Student: A lysine on an exposed strand of Methanococcus selenium-binding protein lies among several charged side chains of a 76-residue minibinder. What does this site want?

The target sequence: MVFEGKFIITTADDIPGLGLYYMGIVSAESDNVDAIVEALKEKVLAKGGMGLVAFRITHADGKYLGYGTAVKADEGQFTMA

The starting binder: GIRVRRTGKGIVWIRMDDERASIEEVREAIRIIAEDIRELEAEPEQSKEIRMSIFILKTILRNLRRLLRRKEAEAQ

Tutor: That lysine is target K6. The binder's second strand pairs with target F7 to T11, its first helix meets K6, and its second helix covers target I15, L18 and M50. Nothing here is measured: all structures and binding effects are computed predictions. Mutations are always in the binder, and each candidate is compared with its parent, the best design so far.

Student: Binder V12, on the pairing strand, touches target K6 and I8; binder F55, on the second helix, touches target L18, Q77 and F78. Does V12I+F55I bind more tightly than the start?

Tutor: Yes, it is predicted to, and it becomes the parent. I12 keeps the backbone pairing, while I55 only grazes target L18. Isoleucine suits strands, but either mutation could be responsible.

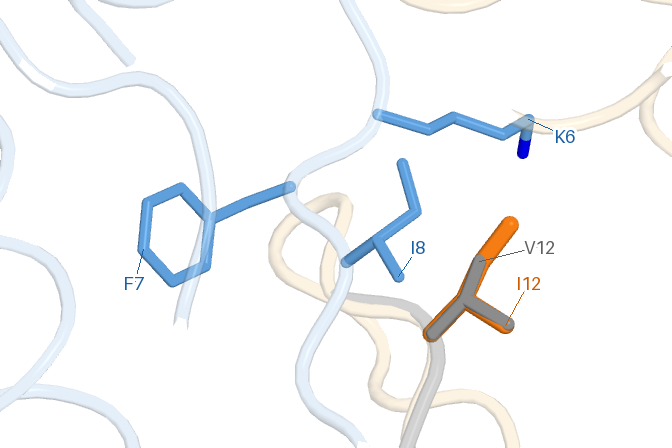
V12I near target K6, F7 and I8, with the old side chain gray, the new one orange and target residues blue. Here and below, any dashes link polar atoms that lie close in one sampled model; the discussion ignores those that don't recur across predictions.

Student: Binder W13, on the same strand, rests against target V33, V37 and F55. Does W13L improve, impair or maintain binding?

Tutor: It likely improves predicted binding, and is carried forward. L13 contacts target I9 and F55, so a smaller hydrophobic group may fit better beside the paired strands.

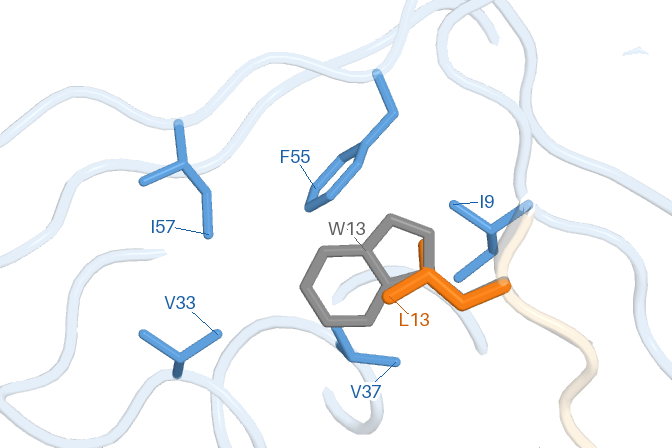
W13L among target I9, V33, V37 and F55.

Student: Binder S53, on the second helix, lies against target G5 and hydrogen-bonds to the K6 backbone. Is S53W an upgrade or a downgrade?

Tutor: A large predicted downgrade. W53 reaches target K6, F7, I8 and M50, but the hydrogen bond goes and the binder shifts, probably to make room for the ring.

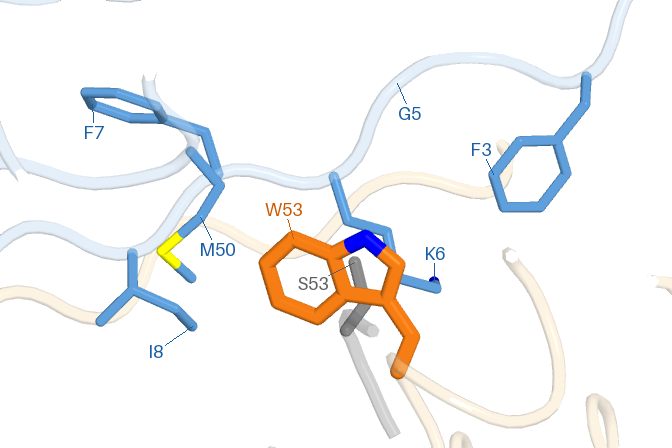
S53W beside target G5, K6, F7, I8 and M50.

Student: Binder I14 pairs with target I9 and T11 and touches T10; binder M52, on the second helix, meets target M50 and A73. Does I14E+M52F bind more tightly than the parent?

Tutor: No, far less tightly in the prediction. F52 meets target M50, E75 and F78, while E14 loses its backbone bonds. Disrupted strand pairing is a plausible cause, though neither mutation is isolated.

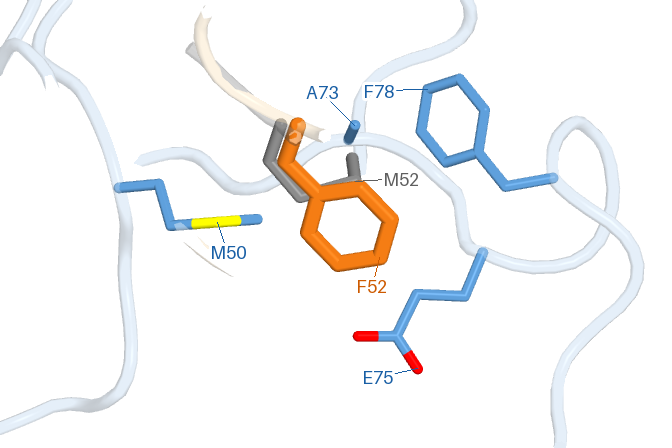
M52F near target M50, A73, E75 and F78.

Student: Binder K9, in a loop, makes backbone hydrogen bonds to target E38 and K41. What is the estimate for K9E+S53V, which also replaces the serine beside target G5?

Tutor: Binding is expected to be greatly impaired. E9 keeps the bond to target K41; V53 touches target F3 and K6 but has no hydroxyl to bond with. That loss, or an acid near target E38, could explain it.

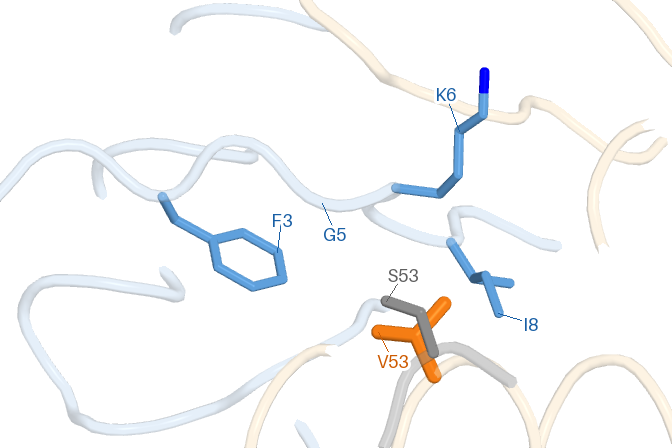
S53V beside target F3, G5 and K6.

Student: Binder I50 touches target E4, and binder M52 touches target M50 and A73. Is I50A+M52L an upgrade or a downgrade?

Tutor: Neither; a predicted sideways move, so the parent stays. A50 hardly reaches the target, and L52 meets target M50 and E75. Both helix positions seem to allow some variation.

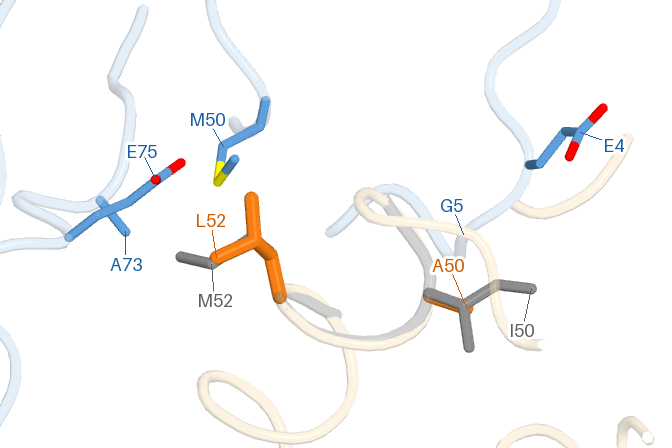
I50A+M52L near target E4, G5, M50 and E75.

Student: Binder I60, late in the second helix, sits against target I15. Does I60E bind more tightly?

Tutor: No, predicted binding is far weaker, and no reliable bound arrangement emerges. Burying a charge against a hydrophobic patch is probably too costly.

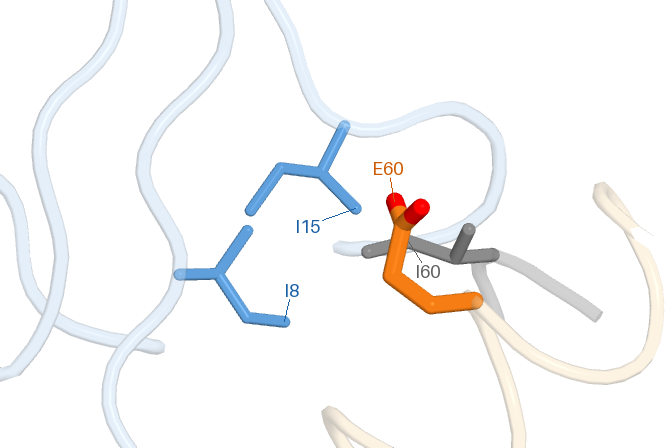
I60E near target I8 and I15.

Student: Binder K48 forms a salt bridge with target E75; binder E49 touches target F3, close to E4. Does K48E+E49K improve, impair or maintain binding?

Tutor: It likely impairs it, by the prediction. E48 now faces the like charge of target E75, and K49 lies against target M50. Binder E39 also loses its bridge to target K6, so several losses may contribute.

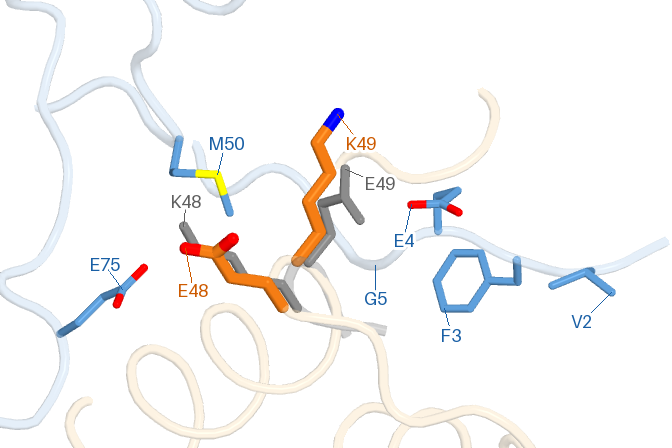
K48E+E49K near target F3, E4, M50 and E75.

Student: Is S53L, replacing the serine bonded to the target K6 backbone, an upgrade or a downgrade?

Tutor: A large computed downgrade, with no dependable placement of the binder. Leucine cannot make that bond and probably crowds the target backbone.

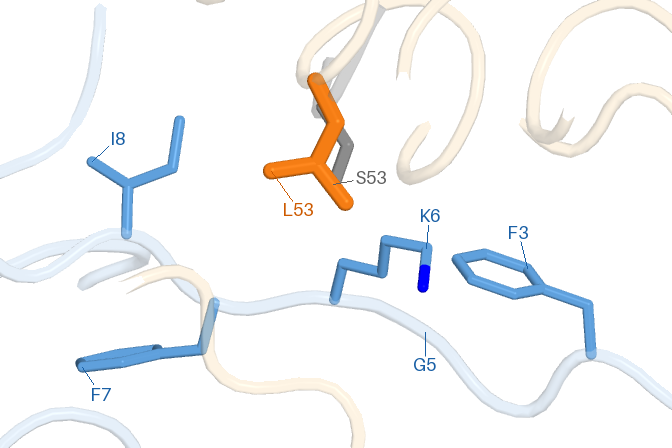
S53L beside target F3, G5 and K6.

Student: Does E49K alone, changing the residue against target F3, bind more tightly?

Tutor: No, it is predicted to bind less tightly. K49 leaves target F3 and only brushes G5 and M50. Keeping that packing may matter more than relieving repulsion from target E4.

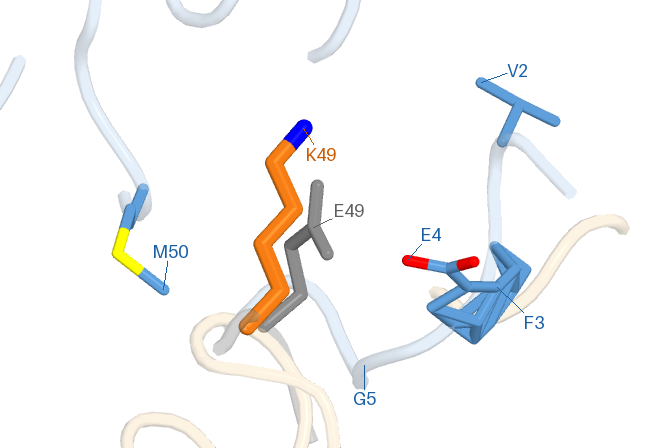
E49K near target F3, E4, G5 and M50.

Student: Binder D36, on the first helix, forms a salt bridge with target K6, whose backbone holds binder S53. What is the estimate for D36L+S53T?

Tutor: Greatly impaired binding is predicted. L36 makes no lasting contact, and binder E39 loses its bridge too. T53 keeps the hydrogen bond, so the cause may be lost charge pairing, threonine's extra methyl, or both.

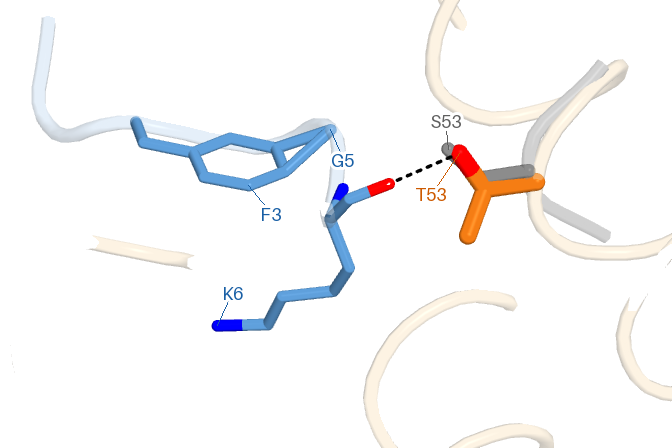
S53T beside target F3, G5 and K6.

Student: Binder K48 pairs with target E75, and binder I55 grazes target L18. Is K48E+I55V an upgrade or a downgrade?

Tutor: Neither, as modelled, and the parent stays. E48 has no stable contact, while V55 meets target F78. The salt bridge appears dispensable, unless valine compensates for it.

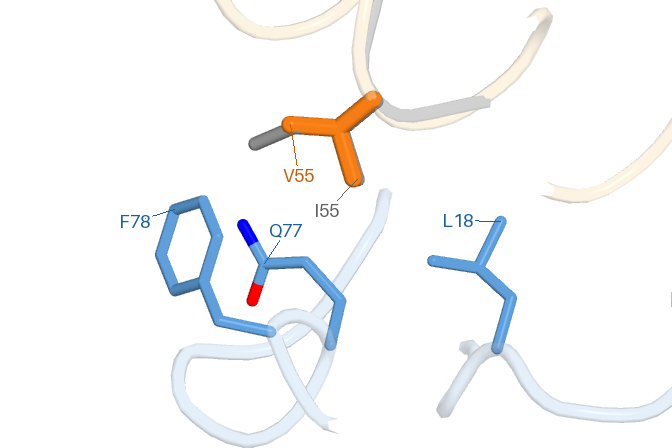
I55V near target L18, Q77 and F78.

Student: Binder I12 pairs with target F7 and I9 and leans on K6. Does I12K bind more tightly?

Tutor: No, far less tightly by the prediction, which finds no trustworthy complex. A positive charge beside target K6, replacing a good strand former, may disrupt the pairing.

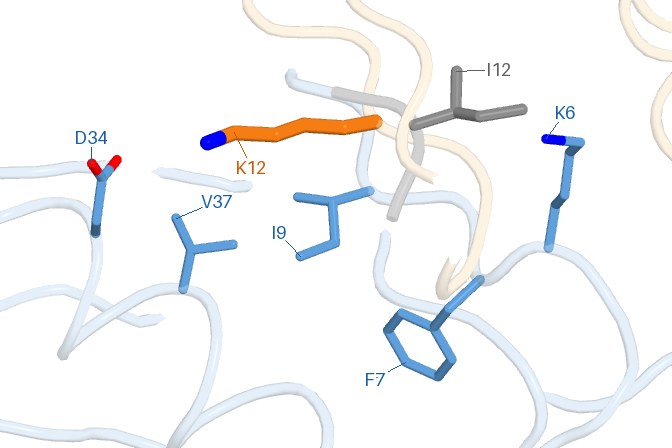
I12K laid onto the parent's pose, near target K6, F7 and I9.

Student: Binder R6, on the first strand, sits near the like charge of target K6; binder E49 touches target F3. Does R6D+E49D improve, impair or maintain binding?

Tutor: It likely improves predicted binding, and becomes the parent. D6 forms a salt bridge with target K6. D49 keeps target F3 and hydrogen-bonds to the E4 backbone. Turning repulsion into attraction is a plausible reason, but the shorter acid at 49 may also help.

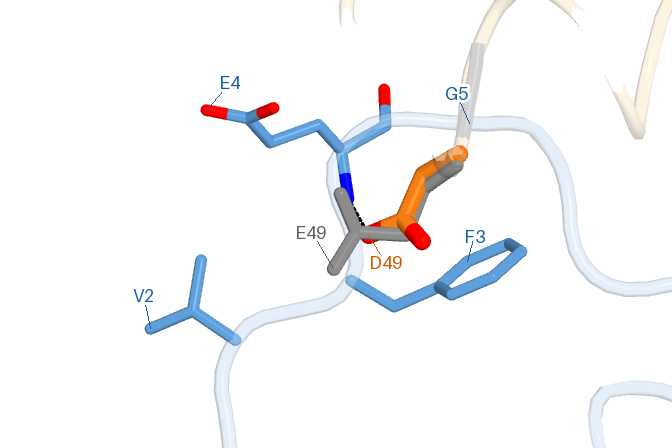
E49D near target V2, F3, E4 and G5.

Student: In this parent, binder E39 bridges to target K6, and binder I55 touches target F78. Is E39Y+I55L an upgrade or a downgrade?

Tutor: A predicted sideways move, not kept. Y39 lies against target K6, and L55 against target L18. Packing may make up for the lost bridge, especially with other acids nearby.

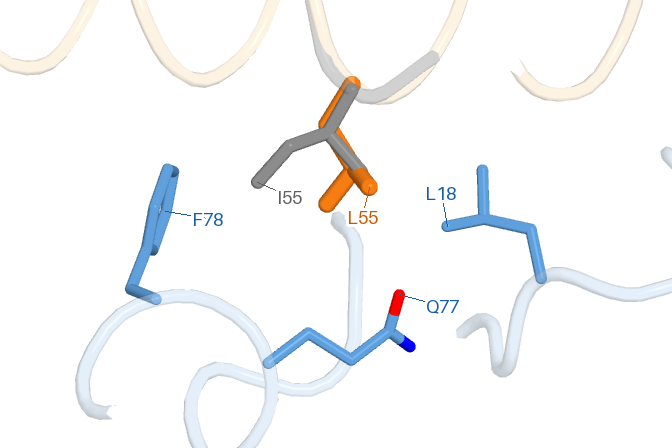
I55L near target L18, Q77 and F78.

Student: Binder M16 makes a backbone bond to target T11 and touches A12. Does M16Q+I55Y, also changing the contact with target F78, bind more tightly?

Tutor: No, about as tightly in the prediction, so the parent stays. Q16 keeps both contacts, which seem not to need methionine. Y55 spreads over target L18, Q77 and F78 without evident benefit.

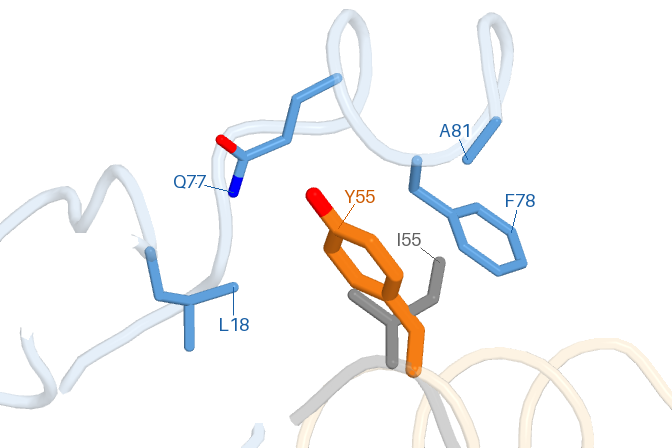
I55Y near target L18, Q77, F78 and A81.

Student: Binder D36 bridges to target K6, and binder T59, on the second helix, touches target I15 and G17. What is the estimate for D36A+T59I?

Tutor: It likely maintains computed binding, and is not kept. A36 scarcely reaches target K6, while I59 meets target G17 and L18. Either this bridge is expendable or new hydrophobic packing offsets its loss.

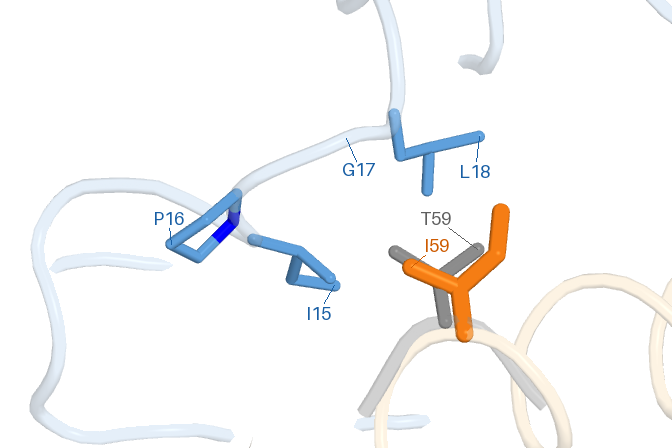
T59I beside target I15, P16, G17 and L18.

Student: Binder I12 now touches target K6 and I8. Is I12L an upgrade or a downgrade?

Tutor: A predicted downgrade. L12 keeps the same contacts, so those don't explain it, but binder D36 and E39 lose their bridges to target K6. Leucine's different branching may nudge that lysine or suit the strand less.

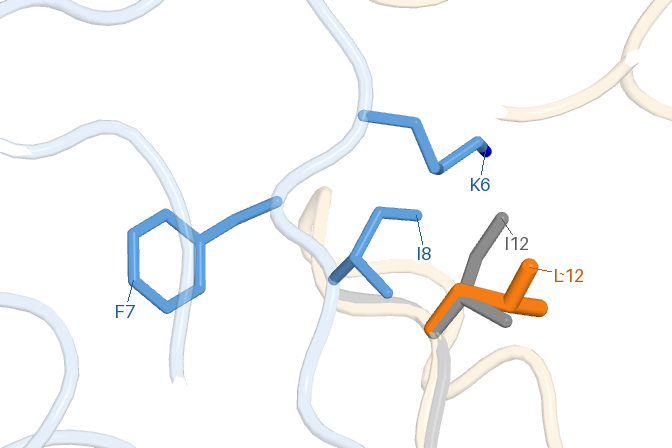
I12L beside target K6, F7 and I8.

Student: Binder M52 touches target M50 and F78, and binder I55 shares that ring. Does M52W+I55N bind more tightly?

Tutor: No, about as tightly, as modelled. W52 rests on target M50 and A73, and N55 skims target L18. This side of the interface apparently accepts varied side chains.

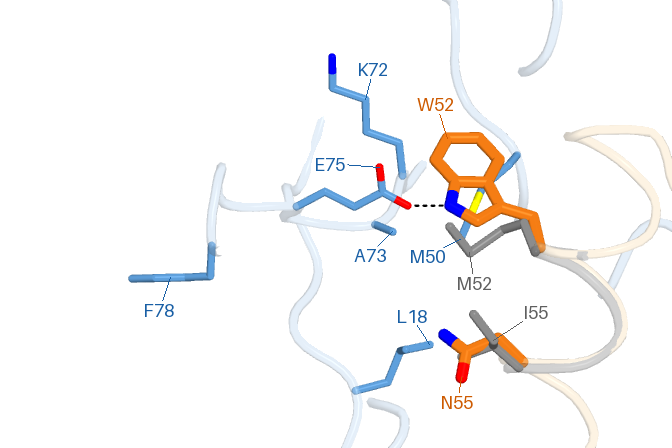
M52W+I55N near target L18, M50, A73 and F78.

Student: Which design comes out best overall?

Tutor: The one carrying R6D+V12I+W13L+E49D+F55I, predicted to bind far better than the start: GIRVRDTGKGIILIRMDDERASIEEVREAIRIIAEDIRELEAEPEQSKDIRMSIIILKTILRNLRRLLRRKEAEAQ

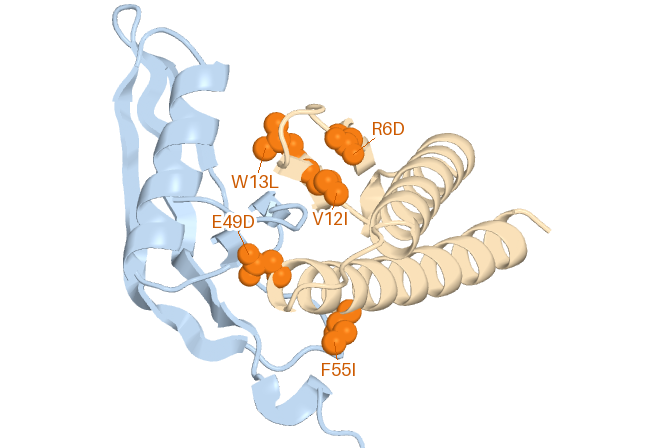
The final complex, with the target pale blue, the binder pale orange and side chains that differ from the start as orange spheres.

Student: So what does this target want from a binder?

Tutor: The predictions favor an intact strand paired with target F7 to T11, with isoleucine at binder positions 12 and 14 and leucine rather than tryptophan at 13. Around target K6 they favor acids at binder 6, 36 and 39, although some candidates lose one bridge without evident cost.

On the binder's second helix, they favor a small serine at 53, a hydrophobic residue at 60 and an acid at 49 that stays against target F3. Positions 52 and 55 are more forgiving, and extra contacts there need not help. The predictions argue against anything bulkier at 53, lysine at 12 or 49, leucine at 12, and glutamate at 60 or, less certainly, at 14.